Interviewer: The target is a NadR/Ttd14 AAA domain-containing protein from Eubacteriales, possibly just one domain of it.

Target sequence: MNKKIIVIEGYLASGKSTFAVQLSKTLTIPYLIKDTFKIALCSSLSIADRYESSRFSAVTFDAMMYVTERLMETGYPFIIEGNFAPAGIKKTDESSVIKTLIHKYDYTPLTFQFMGDTQVLHQRFIERENTLERGQVNKMGFIPSYSEFDKWCHNLDMFHIGGKIIKVDTTNFSTVDFTGYFNTASLFINS

Starting minibinder: MRQKLFQEALKLLIQVFAKKKGNPEIQKAMDELVKELVFKFANGSLTPEKAEEIKKKVRELLKR

Folding the sequences together gives this model.
Amino acid sequence: MNKKIIVIEGYLASGKSTFAVQLSKTLTIPYLIKDTFKIALCSSLSIADRYESSRFSAVTFDAMMYVTERLMETGYPFIIEGNFAPAGIKKTDESSVIKTLIHKYDYTPLTFQFMGDTQVLHQRFIERENTLERGQVNKMGFIPSYSEFDKWCHNLDMFHIGGKIIKVDTTNFSTVDFTGYFNTASLFINS
Amino acid sequence: MRQKLFQEALKLLIQVFAKKKGNPEIQKAMDELVKELVFKFANGSLTPEKAEEIKKKVRELLKR
């Protein structure tokens, strides 16, 4: 068994989910995306729970960690992707929960930390929020000011679970060496 | 294709987690279904038929 976990985390609108899906396809390993959990839970929770953003976020993370633990019981490698909040925003330090599971099941992590110019990412976020696909769950989604967006992104800088960290600046997608990152992930999974 | 089958079955399993949390017999059954889904994905045996068998078991848990 190859107990490896790839964590894809970082700034909003930075391209994390696309990278996670493509990486999972290339490596032929499962992936979990936090937004998938939000969407799946939307129809299963009461309107009050969905309206209360902190409770909805907490249930979403709990569900994702439940499935993560079940994956770790198998010993197979896998990918998780999301914005993992520090303590004090949602009261739970999400990276510490992930780190605890990694230690419990003797997994080795590799983190791709997505980042970039938050002015560029803010504009990308606004453009993305105007799509039809986003409207089905965006009762929670305000269009933040740049200042709020920048603060949200920088709060994510506190994520830490140990292991190797690779920073991915996606300010300009055309200059990103995605092939290099895929090769690094492949070497990690196969080491 | 097995990525799509995995994600479809996973979405149903997440609903059991949300609605049946706190029931130890249902959680035990769900634990085994999640692991079965992962094993079939990993060993290449996750066909549409096998995914549908898992989804049927998940729907029965939602009814309990």

Designer: All structures and outcomes here are computed predictions, untested by experiment.

Interviewer: In the binder's loop, Lys21 forms a salt bridge with target Asp62. What does p.Lys21Leu do?

Designer: It is predicted to diminish binding. The mutant cannot be placed reliably on the target, but leucine has no charge to offer Asp62, so losing the bridge is a plausible cause.

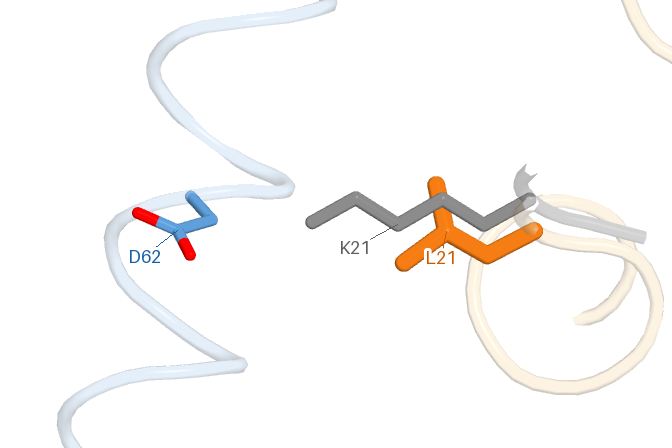
The p.Lys21Leu change beside target Asp62, with the old side chain gray, the new one orange and target residues blue. The close-ups each come from a single predicted structure, whose polar contacts are dashed; the text counts only contacts that most of the models share.

Interviewer: Val34, in the binder's second helix, rests against target Arg70. How about p.Val34Gln?

Designer: The modelled interaction gets weaker, and the binder's position becomes uncertain. Glutamine's longer side chain may fit poorly here, though there are no dependable contacts to confirm that.

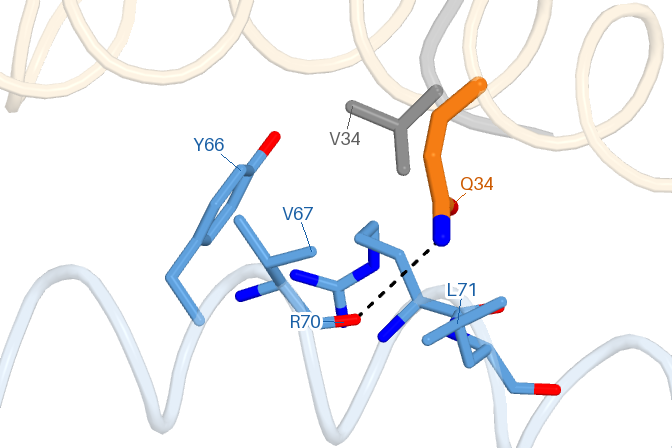
The p.Val34Gln change with target Tyr66, Val67, Arg70 and Leu71.

Interviewer: In the binder's first helix, Leu10 touches target Val67. What comes of p.Leu10His?

Designer: That is predicted to be deleterious. No trustworthy arrangement of the complex emerges, but a polar ring probably suits the nonpolar valine less well than leucine does.

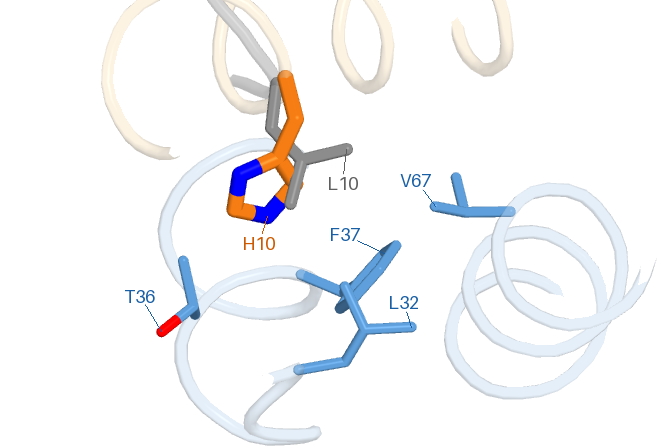
The p.Leu10His change with target Leu32, Thr36, Phe37 and Val67.

Interviewer: Back at binder Val34, next to target Arg70, what about p.Val34Asp?

Designer: The predicted effect is neutral, so we keep the starting design. Aspartate touches target Tyr66 and Arg70, while contacts elsewhere shift and binder Gln7 lets go of target Tyr31. Being shorter than glutamine and negative may help it sit beside arginine, although no salt bridge appears.

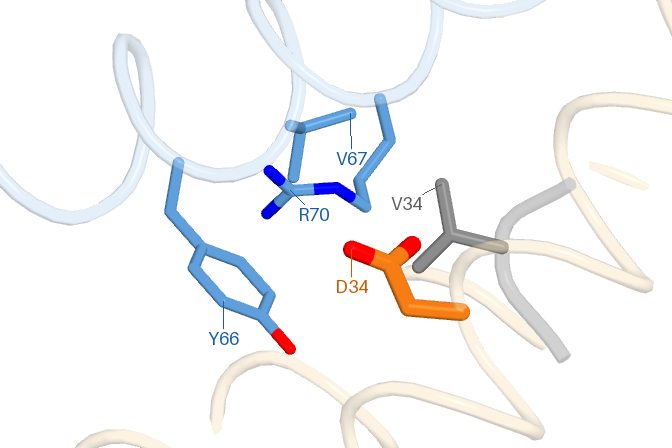
The p.Val34Asp change with target Tyr66, Val67 and Arg70.

Interviewer: That Gln7, in the first helix, lies against target Tyr31 and hydrogen-bonds to its backbone. What happens with p.Gln7Asn?

Designer: It is predicted to boost binding, giving a new best design so far. Asn7 only grazes Tyr31, and binder Gln3 now bonds to that backbone. Binder Phe6 moves from target Pro30 to Leu32, and binder Val34 gains target Tyr66, while binder Lys35 loses its salt bridge to target Glu73. The shorter side chain may let the helices settle differently.

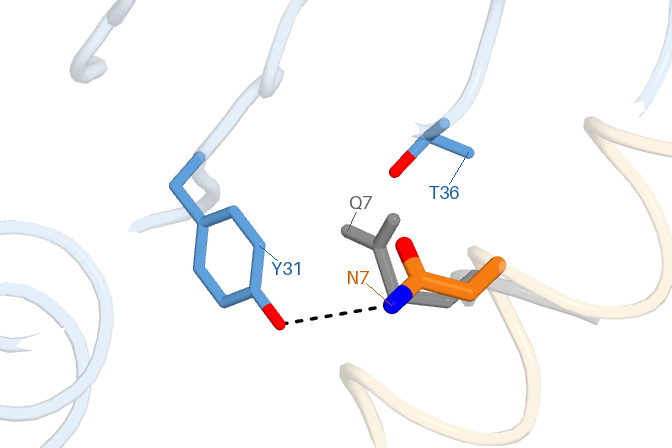
The p.Gln7Asn change with target Tyr31 and Thr36.

Interviewer: With Asn7 carried forward, take p.Asp31Ser. Binder Asp31, in the second helix, touches and hydrogen-bonds to target Tyr66.

Designer: The modelled interaction gets much weaker. Ser31 holds Tyr66 only through a backbone hydrogen bond, and binder Val34 loses that tyrosine too. The Lys35 bridge to target Glu73 returns, but it apparently cannot replace aspartate's reach and hydrogen-bonding carboxylate.

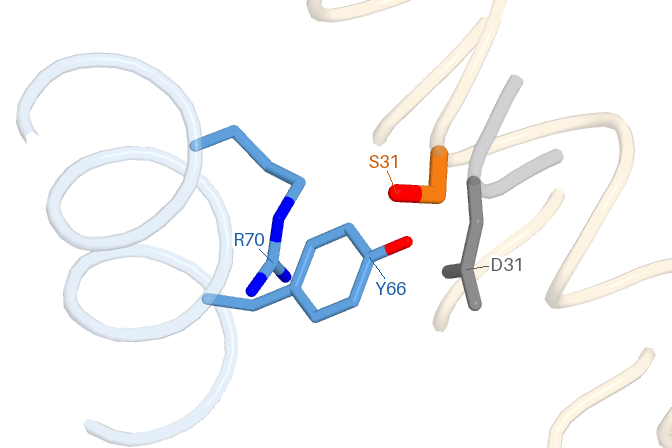
The p.Asp31Ser change with target Tyr66 and Arg70.

Interviewer: Gln15, in the binder's first helix, just brushes target Ala40, Ser43 and Ser44. How does p.Gln15Thr fare?

Designer: Predicted binding diminishes. Thr15 touches and hydrogen-bonds to Ser44, and binder Lys19 bonds to that serine's backbone, while binder Lys35 leaves target Arg70. Those contacts don't readily explain the decline, though threonine generally favors helices less than glutamine.

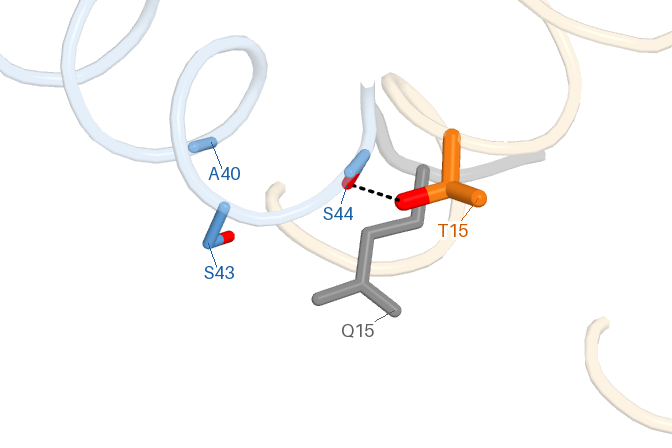
The p.Gln15Thr change with target Ala40, Ser43 and Ser44.

Interviewer: And p.Met30Val, where the methionine in the binder's second helix leans on target Tyr66?

Designer: It is predicted to be strongly deleterious. Val30 hardly reaches the tyrosine. Methionine's long, flexible side chain can lie along an aromatic ring, and short, branched valine probably cannot span the gap.

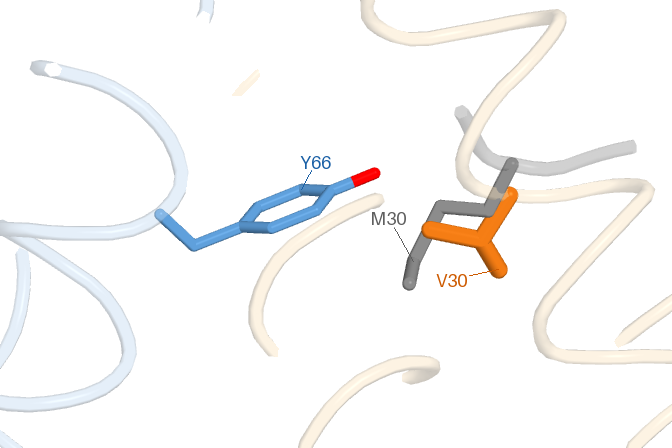
The p.Met30Val change with target Tyr66.

Interviewer: Binder Lys19, in the first helix, contacts target Ser44. What is the result of p.Lys19His?

Designer: A weaker modelled interaction. His19 makes only glancing contact with Ser44, which suggests that lysine's reach and flexibility are useful there.

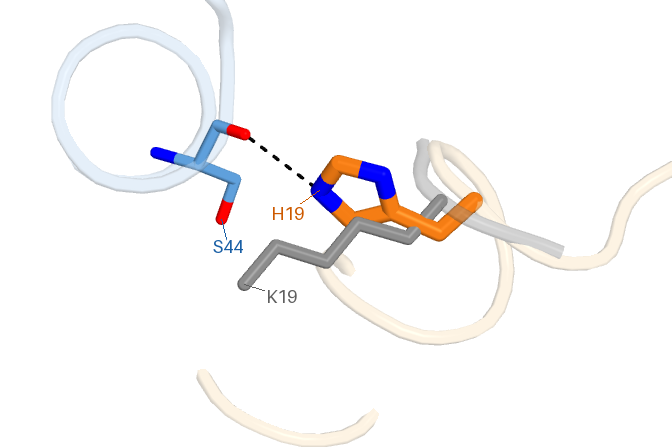
The p.Lys19His change with target Ser44.

Interviewer: Ala42, in the binder's second helix, sits against Tyr76 in a target loop. What does p.Ala42Leu bring?

Designer: It is predicted to diminish binding sharply. Leu42 touches target Pro30 and Thr74 as well as Tyr76, but binder Phe6 loses target Leu32, and binder Lys35 and Val38 both lose target Arg70. The added bulk may push the binder away from its other contacts.

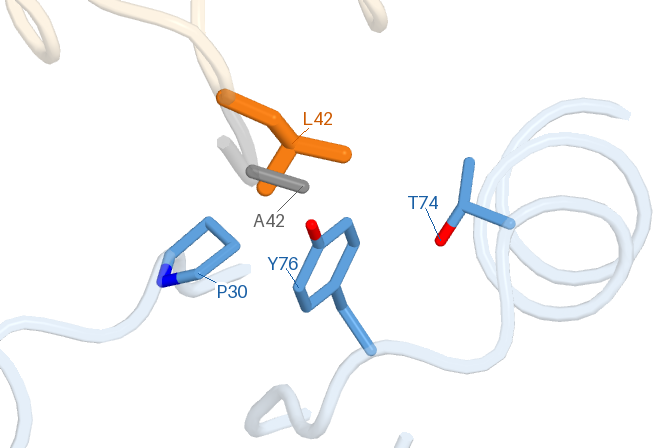
The p.Ala42Leu change with target Pro30, Thr74 and Tyr76.

Interviewer: Binder Lys11, in the first helix, meets target Thr36 and Ala40. How about p.Lys11Leu?

Designer: The modelled interaction gets stronger, and this mutant becomes the best design so far. Leu11 keeps only the Ala40 contact, and binder Lys35 leaves target Arg70, so added contacts are not the explanation. Leucine may simply suit this uncharged stretch of target helix better than lysine.

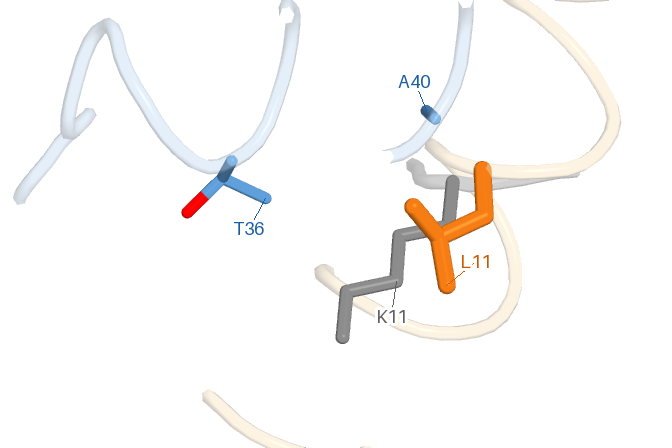
The p.Lys11Leu change with target Thr36 and Ala40.

Interviewer: We now carry Asn7 and Leu11. Binder Asn43, in the second helix, touches target Tyr76. What follows from p.Asn43Glu?

Designer: The change is predicted to be deleterious. Glu43 finds no lasting contact with the target, perhaps because its charged end prefers water to the tyrosine ring.

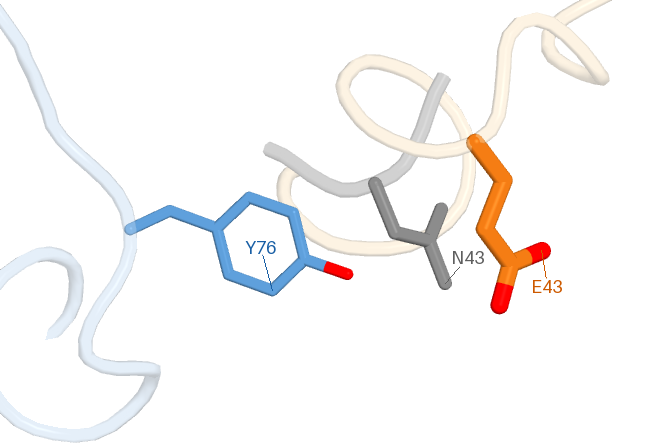
The p.Asn43Glu change with target Tyr76.

Interviewer: Consider p.Gln3Phe, early in the binder's first helix, where glutamine touches target Tyr31 and hydrogen-bonds to its backbone.

Designer: Predicted binding falls steeply. Phe3 lies against target Ser24, Lys25 and Tyr31, but its ring cannot make that hydrogen bond. Elsewhere, binder Asp31 gains a backbone bond to target Tyr66, and binder Val38 loses target Arg70. The exposed backbone of the target's strand probably wants a polar partner.

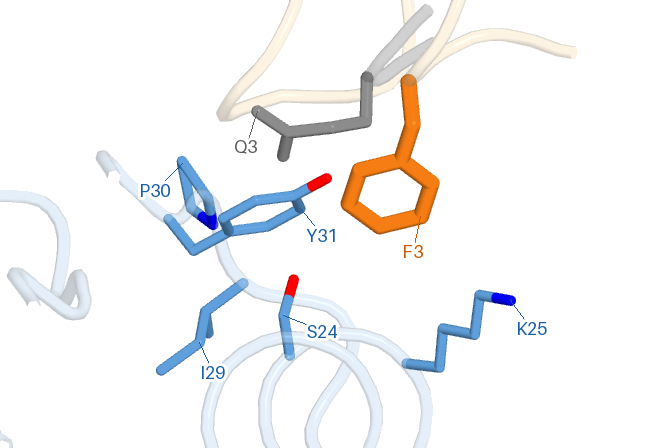
The p.Gln3Phe change with target Ser24, Lys25, Ile29, Pro30 and Tyr31.

Interviewer: At this stage Phe39, in the binder's second helix, only skims target Thr74. What about p.Phe39Tyr?

Designer: That is predicted to be neutral, and phenylalanine stays. Tyr39 is just as loosely associated with Thr74, so its hydroxyl seems to find nothing useful.

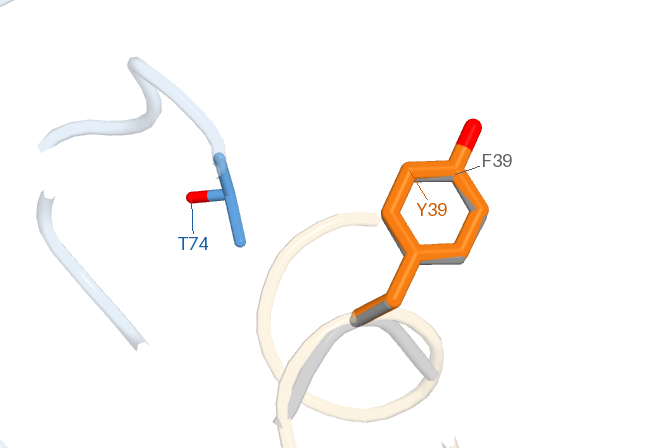
The p.Phe39Tyr change with target Thr74.

Interviewer: Its neighbor, binder Val38, contacts target Arg70 and Leu71. What does p.Val38Met do?

Designer: It is predicted to boost binding greatly, making this the best design so far. Met38 keeps Leu71 and trades Arg70 for target Pro30, Thr74 and Tyr76, probably filling a largely nonpolar hollow that valine is too short for. Binder Gln3 also switches its hydrogen bonding from target Tyr31 to Ser24, while binder Phe6 and Val34 lose target Leu32 and Tyr66, respectively.

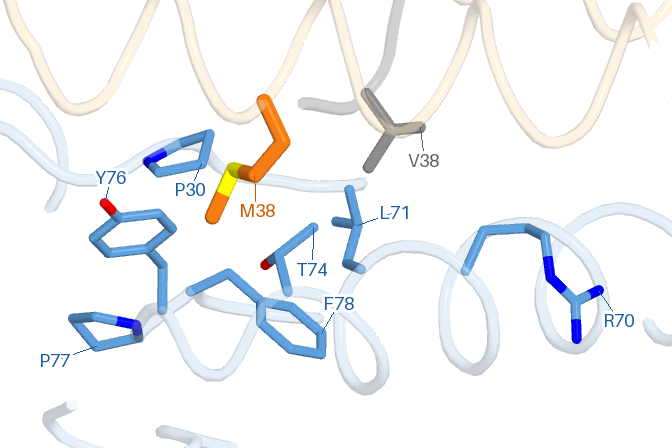
The p.Val38Met change with target Pro30, Arg70, Leu71, Thr74, Tyr76, Pro77 and Phe78.

Interviewer: With Met38 in place, binder Phe39 rests on target Thr74 and Tyr76. How does p.Phe39Met compare?

Designer: The modelled interaction is essentially unchanged, so the change is not kept. Met39 touches both only lightly. Binder Met38 gains target Phe78 and binder Lys35 lies against target Glu73, while binder Gln27 loses its hydrogen bond to target Tyr66. As tyrosine is also tolerated, position 39 seems undemanding.

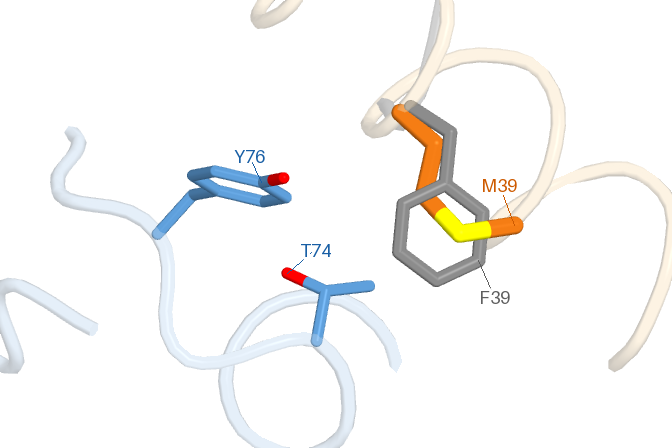
The p.Phe39Met change with target Thr74 and Tyr76.

Interviewer: Which design is best overall?

Designer: The one combining p.Gln7Asn, p.Lys11Leu and p.Val38Met. It has a confidently modelled interface and is predicted to bind far better than the start.

Final sequence: MRQKLFNEALLLLIQVFAKKKGNPEIQKAMDELVKELMFKFANGSLTPEKAEEIKKKVRELLKR

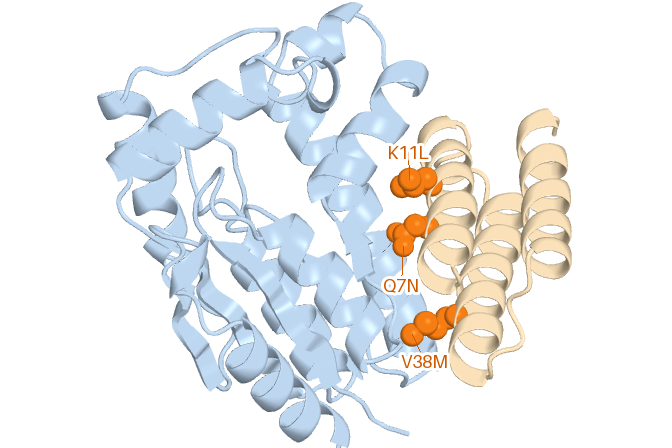
The whole final complex, with the target pale blue, the binder pale orange and the side chains that differ from the start as orange spheres.

Interviewer: What does this target want from a binder?

Designer: The predictions favor nonpolar side chains sized to their sites. Binder Met38 reaches among target Pro30, Leu71, Thr74 and Tyr76, with a small Ala42 nearby. Binder Leu10 covers target Phe37 and Val67, Leu11 meets the target helix from Thr36 to Ala40, and the long Met30 lies against target Tyr66. Binder Phe6, Ile14, Phe17 and Phe41 add contacts, though none is varied here.

They also favor particular polar partners: binder Lys21 for target Asp62, Asp31 for target Tyr66, Gln3 for target Ser24, and Asn7 for the target's Tyr31 backbone, to which it hydrogen-bonds in the final model. Binder Lys19 is preferred to histidine beside target Ser44, and position 39 accepts several large side chains.

On the binder, the predictions argue most strongly against shortening residues 30 or 31, adding bulk at 42 and putting a nonpolar ring at 3. They also disfavor leucine at 21, histidine at 10, threonine at 15, glutamine at 34 and glutamate at 43. A side chain that touches more of the target can still weaken predicted binding, so judge it by how the whole interface responds.